The target was a bacterial Hpt domain-containing protein. Its site, as modelled, lay mostly on helices and took in a short loop, with nonpolar side chains set among serines and acidic residues.

Target sequence: MKLQELADRIGLDIQELQEMLEIFLSSGGEDLARLEAAIAAGDAQRAHEASHSLKGSAGSLGLDRIFELAKAIDDKDRQGILDGLDAMVRELRAEYDALVAALRQIDPR

Starting minibinder, 83 residues: DRLLRKLRRLAELIERLEDEEKRRRAKRIFLVFYGFFSSKVSREGGISPRDREFMLRRLRKIFKRIFSDDDEDEEEFLRFLAQ

Computed backbone of the complex, before any changes:
């Protein structure tokens, strides 16, 4: 993921984007873990709560790929449909981890 | 909700910023921040003091950088965020 391009698109400089991403990764990591656990437990209500929160957070930052995945998952789990979601959640985890890696490259902690 | 009232007051302060570029940046940051708070409030019935402080600390850091100088609006803004 090209963080400078995202910063330009949403009108923040790179340091401002880094701070907002720190907030997203902290909150979103919790939501993603809850989503993974809910899918494993077959708990559609908890899956919906987690995917809805992730969708909102990603949309606010213009994280289009993460938003699209979270929205697709949210559309299904809010209807109680959990079939096929584990593959989608694995893809969402991969995108989340890629964002973590990109952030670590420009601001090692 | 006390947090919601604070967020509405924050939005009012942002709209009074004279510098259009600073106002635009602050509004975008507010919308992202509001999204996080809104999601957390709905899910848990509130935000833990720890999560609130973490988010507010990051927000203060961002706004301090946006203003960058001895700006009267910055002091009022940072003072409000410290509440």
């Amino acid at each position: 993921m090209k963080l400078q391009e995202l910063a330009d698109r949403i009108g923040l400089d790179i340091q401002e984007l880094q701070e907002m991403l720190e907030i997203f990764l902290s909150s979103g990591g919790e939501d993603l873990a809850r989503l993974e656990a809910a899918i494993a437990a077959g708990d559609a209500q908890r899956a919906h709560e987690a995917s809805h929160s992730l969708k909102g957070s990603a949309g606010s930052l213009g994280l289009d790929r993460i938003f699209e995945l979270a929205k697709a998952i949210d559309d299904k789990d809010r209807q109680g449909i959990l079939d096929g979601l584990d593959a989608m959640v694995r893809e969402l985890r991969a995108e989340y981890d890629a964002l973590v890696a990109a952030l670590r490259q420009i601001d090692p902690r | 909700d006390r947090l919601l009232r604070k967020l509405r007051r924050l939005a009012e302060l942002i709209e009074r910023l004279e510098d259009e570029e600073k106002r635009r940046r602050a509004k975008r940051i507010f919308l992202v921040f509001y999204g996080f708070f809104s999601s957390k409030v709905s899910r848990e019935g509130g935000i833990s003091p720890r999560d609130r402080e973490f988010m507010l600390r990051r927000l203060r850091k961002i706004f301090k950088r946006i203003f960058s100088d001895d700006d009267e609006d910055e002091e009022e803004f940072l003072r409000f965020l410290a509440q």

All structures and outcomes here were computed by a structure prediction model, not measured, and real binding may differ. Each variant carried swaps in the incumbent, the best binder up to that point.

## Variant 1: positions 43 and 66

Glutamate in place of Arg43, with arginine in place of Ile66, left the ranking about the same. The swaps reversed a charge on binder helix 2 and added one on helix 3. The model could place neither this variant nor the starting design reliably, so there were no contacts to compare.

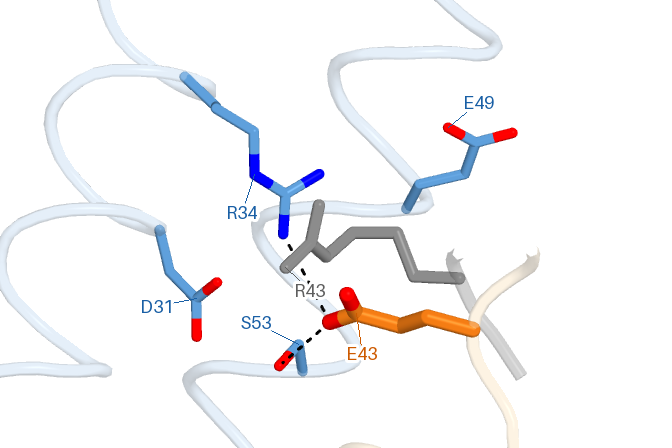
Glutamate (orange) in place of Arg43 (gray), with target Asp31, Arg34, Glu49 and Ser53 (blue). Here and below, any dashes link polar atoms that lie close in one sampled model; a bond that most other predictions lack is treated as absent in the text.

## Variant 2: positions 36 and 62

With serine in place of Phe36 and glutamate in place of Ile62, the design ranked lower. Helices 2 and 3 each lost a hydrophobic side chain, perhaps leaving less surface to bury, but the binding mode remained uncertain.

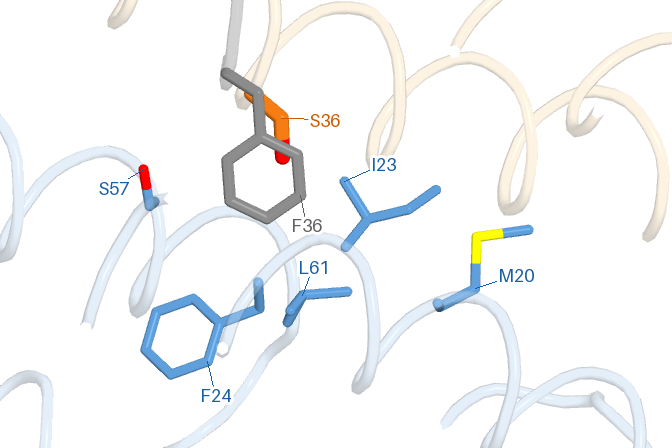
Serine in place of Phe36, with target Met20, Ile23, Phe24 and Leu61.

## Variant 3: positions 58 and 62

Tyrosine in place of Arg58 and threonine in place of Ile62 made binding less likely, by the model. Helix 3 gave up a positive charge and an aliphatic side chain, and no dependable contacts showed which mattered.

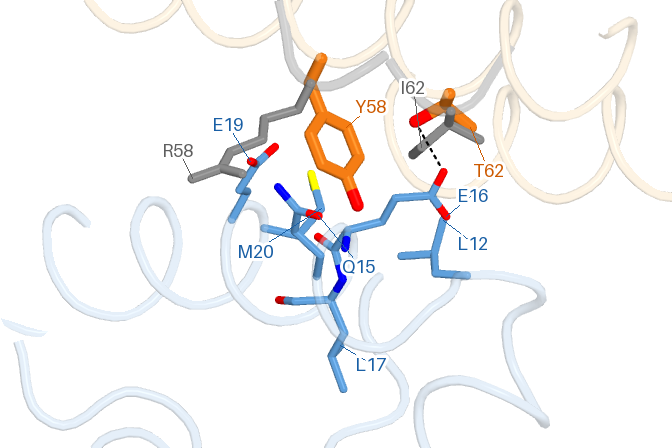
Tyrosine and threonine in place of Arg58 and Ile62, with target Glu16, Glu19 and Met20, the old binder overlaid on the new pose.

## Variant 4: position 28

The variant with methionine in place of Arg28 was predicted to bind worse. Removing a positive charge from helix 2 may have reduced attraction to this acidic target, though the binder's placement was still unresolved.

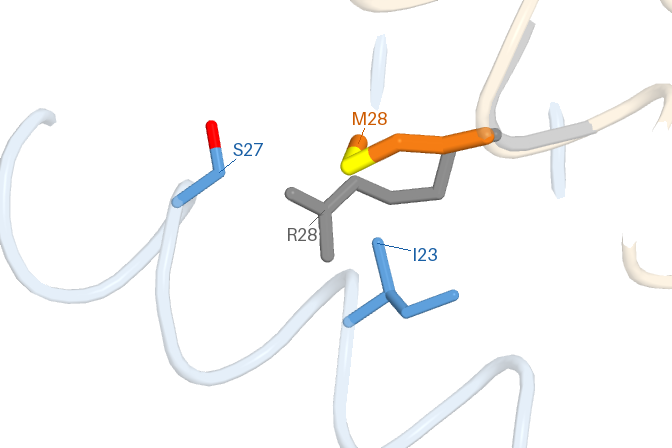
Methionine in place of Arg28, with target Ile23 and Ser27, the old binder overlaid on the new pose.

## Variant 5: positions 40 and 62

Leucine in place of Lys40, together with histidine in place of Ile62, ranked lower. Helix 2 lost a charge and helix 3 became more polar, again without a settled complex. Every polar replacement of Ile62 had accompanied a decline, although never as a lone swap.

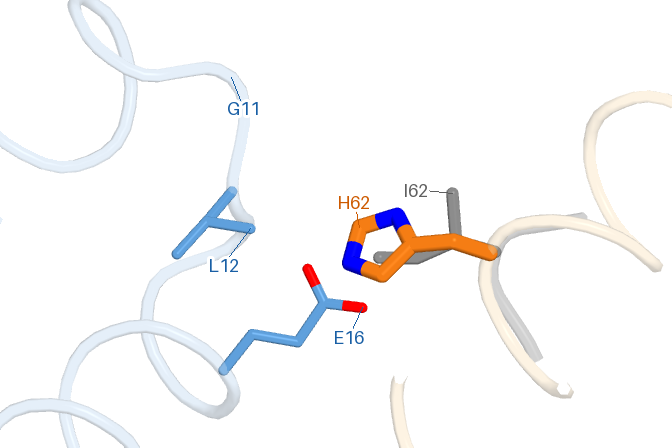
Histidine in place of Ile62, with target Gly11, Leu12 and Glu16, the old binder overlaid on the new pose.

## Variant 6: positions 33 and 40

Isoleucine in place of Phe33 and arginine in place of Lys40 hardly changed predicted binding. Both helix 2 positions kept their character, one hydrophobic and one basic, and the docking stayed ambiguous.

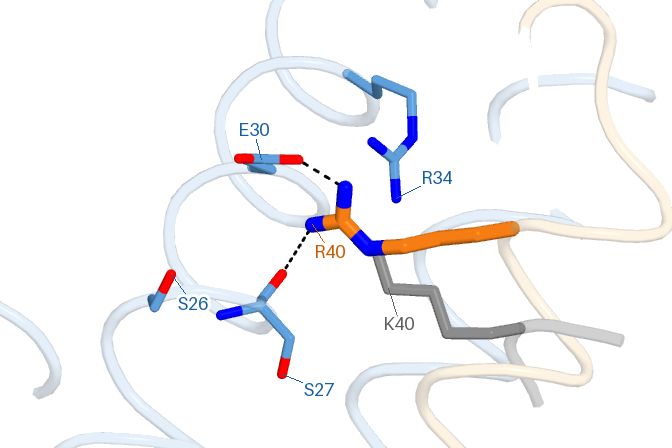
Arginine in place of Lys40, with target Ser26, Ser27, Glu30 and Arg34.

## Variant 7: positions 36 and 55

A design with tyrosine in place of Phe36 and glutamate in place of Met55 was less likely to bind, by the model. Adding a hydroxyl on helix 2 and a carboxylate on helix 3 could have made burial costlier, but no trustworthy interface confirmed this.

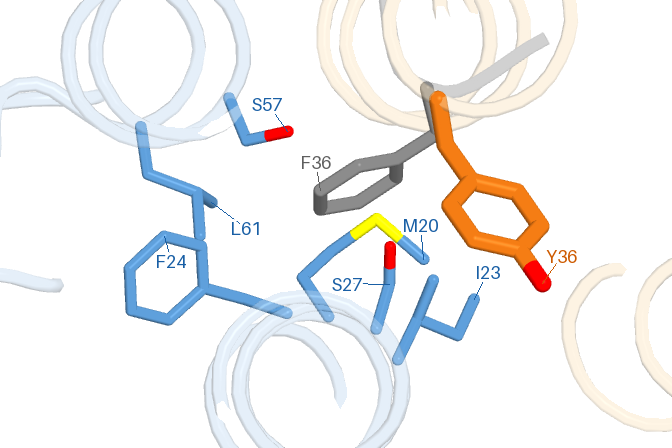
Tyrosine in place of Phe36, with target Met20, Ile23, Phe24 and Ser57.

## Variant 8: positions 61 and 66

The ranking fell with tyrosine in place of Lys61 and threonine in place of Ile66. Helix 3 lost a positive charge at one position and hydrophobic bulk at the other. Without a defined complex, the cause remained open.

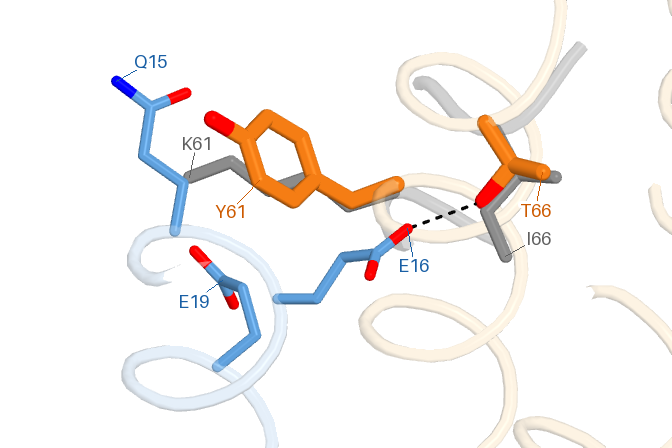
Tyrosine and threonine in place of Lys61 and Ile66, with target Gln15, Glu16 and Glu19.

## Variant 9: position 39

Tyrosine in place of Ser39 ranked about level with the incumbent. The much larger side chain on helix 2 did not settle the binder on the target, and the starting design remained the incumbent.

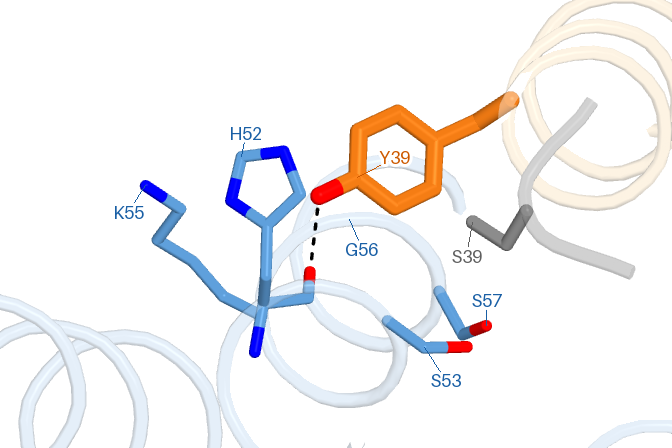
Tyrosine in place of Ser39, with target His52, Ser53, Gly56 and Ser57.

## Variant 10: positions 32 and 51

With isoleucine in place of Val32 and phenylalanine in place of Asp51, the design was predicted to bind better and became the incumbent. A defined interface now appeared. Ile32 on helix 2 nestled against target Leu12, Met20 and Leu61, while Phe51 on helix 3 rested on target Ser27.

Isoleucine's extra carbon plausibly filled that hydrophobic patch better, and losing the aspartate may have eased repulsion from an acidic surface. Neither swap could be credited alone.

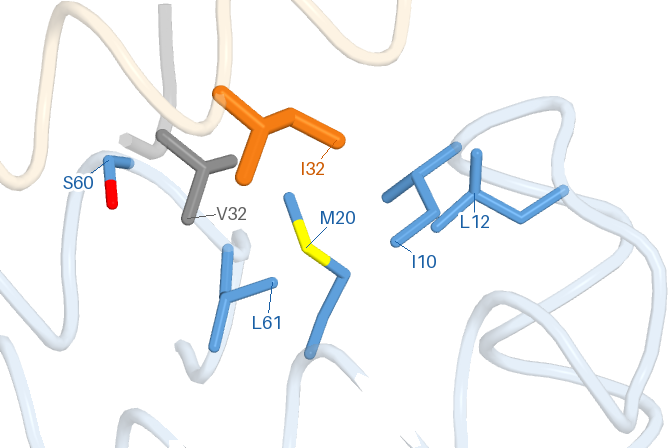
Isoleucine in place of Val32, with target Leu12, Met20 and Leu61.

## Variant 11: positions 44 and 51

Valine in place of Glu44 and tyrosine in place of Phe51 left the design about as likely to bind, by the model. Glu44 on helix 2 had sat near the like charge of target Glu49, whereas valine made no lasting contact. Tyrosine kept the packing against target Ser27 and added hydrogen bonds to it and to the backbone of target Ile23. Binder Arg65 also gained a salt bridge with target Glu16.

These polar contacts may only have repaid the cost of displacing water. Neither swap was kept.

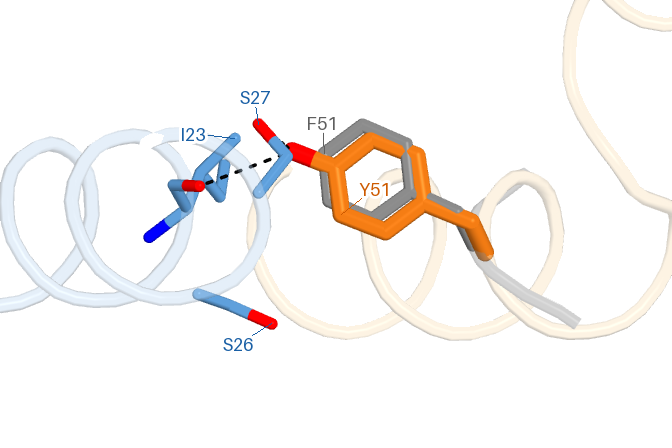
Tyrosine in place of Phe51, with target Ile23, Ser26 and Ser27.

## Variant 12: positions 32 and 44

Proline in place of Ile32, with glycine in place of Glu44, ranked far lower. The model could no longer locate the binder, which had previously held Ile32 against target Leu12, Met20 and Leu61. Proline lacks the backbone hydrogen a helix needs and glycine adds flexibility, so helix 2 itself may have suffered.

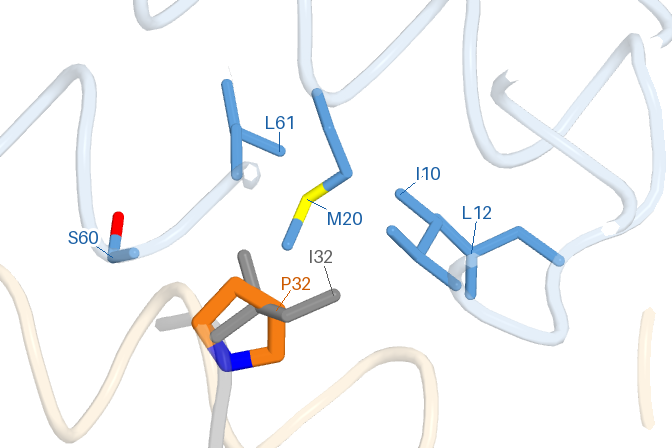
Proline in place of Ile32, with target Leu12, Met20 and Leu61, the variant overlaid on the earlier pose.

## Variant 13: positions 28 and 55

Predicted binding was far worse with tyrosine in place of Arg28 and leucine in place of Met55. Arg28 had lain along target Ile10 and Gly11, hydrogen bonding to the Ile10 backbone, and Met55 had touched target Ile23. The variant had no reliable placement. Arginine's reach, methionine's flexibility or both may have been missed.

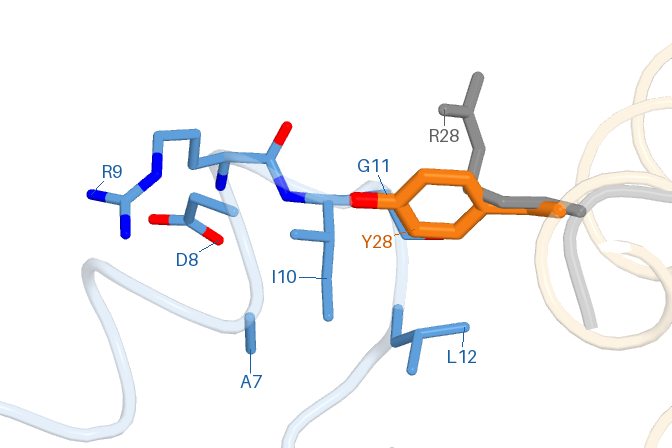
Tyrosine in place of Arg28, with target Ile10, Gly11 and Leu12, the variant overlaid on the earlier pose.

## Variant 14: positions 36 and 43

Leucine in place of Phe36 and serine in place of Arg43 ranked far higher, and both helix 2 swaps were carried forward. Phe36 had contacted target Ile23, Phe24, Ser57 and Leu61. Leucine gave up Phe24, kept the others and reached target Met20 and Ser60. Arg43 had formed salt bridges with target Glu30 and Asp31 and leaned on Ser53, but lay near the target's positive Arg34. Serine had no steady partner.

Binder Ser39 gained a backbone hydrogen bond to target Ser53 and packing against Ser57. Meanwhile binder Ile29 lost contact with target Leu12, and binder Lys40 lost hydrogen bonds to target Ser27 and Ser53. The smaller side chains perhaps let the helix seat better, though their contributions were not separated.

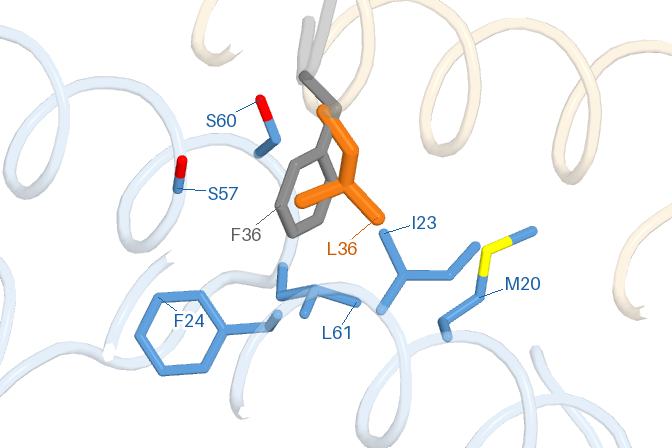
Leucine in place of Phe36, with target Met20, Ile23, Phe24, Ser57, Ser60 and Leu61.

## Variant 15: positions 36 and 58

Lysine in place of Leu36 and histidine in place of Arg58 made binding far less likely, by the model, and the complex became uncertain. Lysine put a charge where leucine had met a largely nonpolar surface. Arg58 had stretched across target Glu19, Glu22 and Ile23, forming a salt bridge with Glu19 that the shorter, mostly neutral histidine was unlikely to keep. Either change could have been responsible.

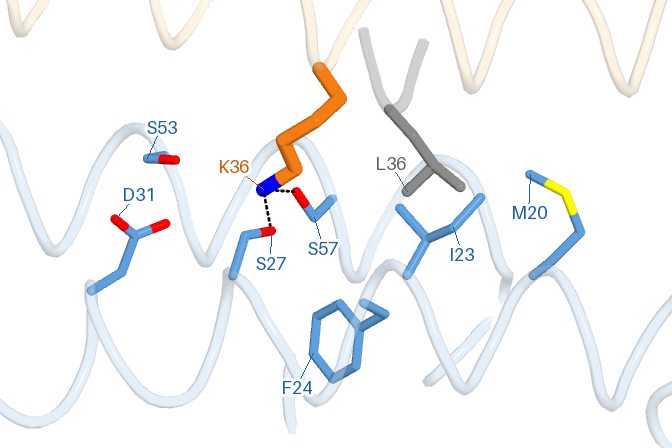
Lysine in place of Leu36, with target Met20, Ile23, Phe24 and Ser57.

## Variant 16: positions 35 and 58

With leucine in place of Gly35 and phenylalanine in place of Arg58, the design ranked far lower and lost its defined placement. Gly35 on helix 2 had only grazed target Ser60, but there may have been no room for leucine. Phenylalanine, for its part, could not reproduce the salt bridge to target Glu19.

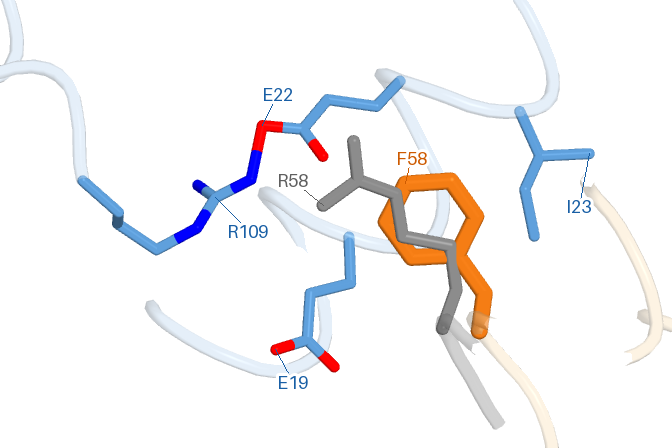
Phenylalanine in place of Arg58, with target Glu19, Glu22 and Ile23.

## Variant 17: position 39

The design with alanine in place of Ser39 was predicted to bind better and became the incumbent. Like serine, alanine made a backbone hydrogen bond to target Ser53 and lay against Gly56 and Ser57. Elsewhere, binder Ser43 gained a hydrogen bond to target Ser53, binder Ile62 reached target Met20, and binder Lys40 left target Ser27.

The hydroxyl was apparently dispensable. Alanine's stronger helix preference and easier burial may explain the gain.

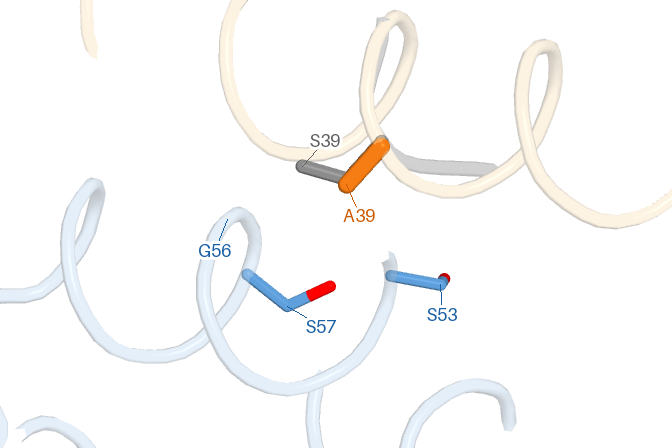
Alanine in place of Ser39, with target Ser53, Gly56 and Ser57.

## Variant 18: position 60

Serine in place of Arg60 ranked lower. Neither residue at this helix 3 position held a target contact, so direct interactions did not explain the result. Binder Leu36 lost touch with target Leu61, suggesting an indirect effect on the binder's shape.

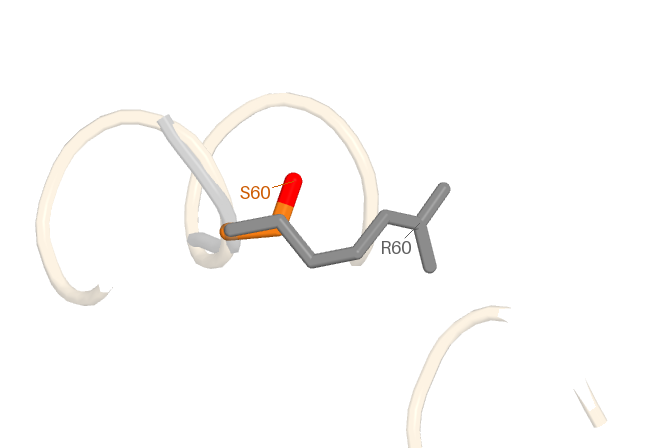
Serine in place of Arg60, with no target residue near enough to draw.

## Variant 19: positions 44 and 45

Glycine in place of Glu44 and serine in place of Gly45 ranked about the same, and the incumbent stood. Glycine removed the salt bridge that Glu44 by then made with target Arg34, which the new serine in the binder's loop only brushed. Binder Ser43 also lost its hydrogen bond to target Ser53. These polar contacts seemed to contribute little.

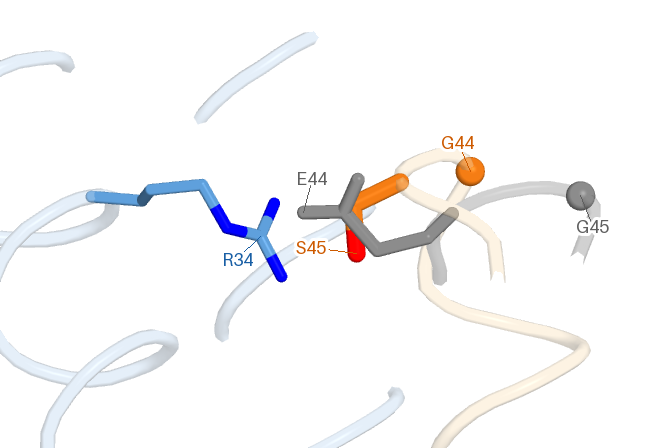
Glycine and serine in place of Glu44 and Gly45, with target Arg34.

## The final design

Variant 17 was the best overall, ranking far higher than the start with a confidently predicted interface. It carried isoleucine in place of Val32, leucine in place of Phe36, alanine in place of Ser39, serine in place of Arg43 and phenylalanine in place of Asp51.

Final sequence: DRLLRKLRRLAELIERLEDEEKRRRAKRIFLIFYGLFSAKVSSEGGISPRFREFMLRRLRKIFKRIFSDDDEDEEEFLRFLAQ

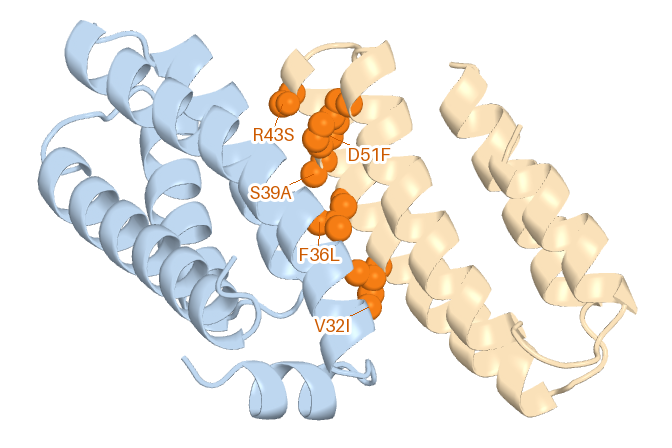
The final complex, with the target pale blue, the binder pale orange and side chains that differ from the start as orange spheres.

The predictions favored a hydrophobic center spanning binder helices 2 and 3. Aliphatic Ile32 and Leu36, supported by Phe33, Met55 and Ile62, covered the patch formed by target Leu12, Met20, Ile23 and Leu61. Small residues suited binder positions 39 and 43, with alanine preferred to serine at 39, and either phenylalanine or tyrosine served at 51. Around this center, the favored design had long basic side chains: Arg28 met the backbone of the target's loop, while Arg25, Arg58, Lys61 and Arg65 paired with the acidic rim of target Asp13, Glu16 and Glu19.

The predictions disfavored polar or charged residues at binder positions 36, 55 and 62, proline at 32, bulk at 35 and loss of Arg58, though all of that evidence came from paired swaps. Single swaps argued for keeping Arg28 and, although it made no steady target contact, Arg60.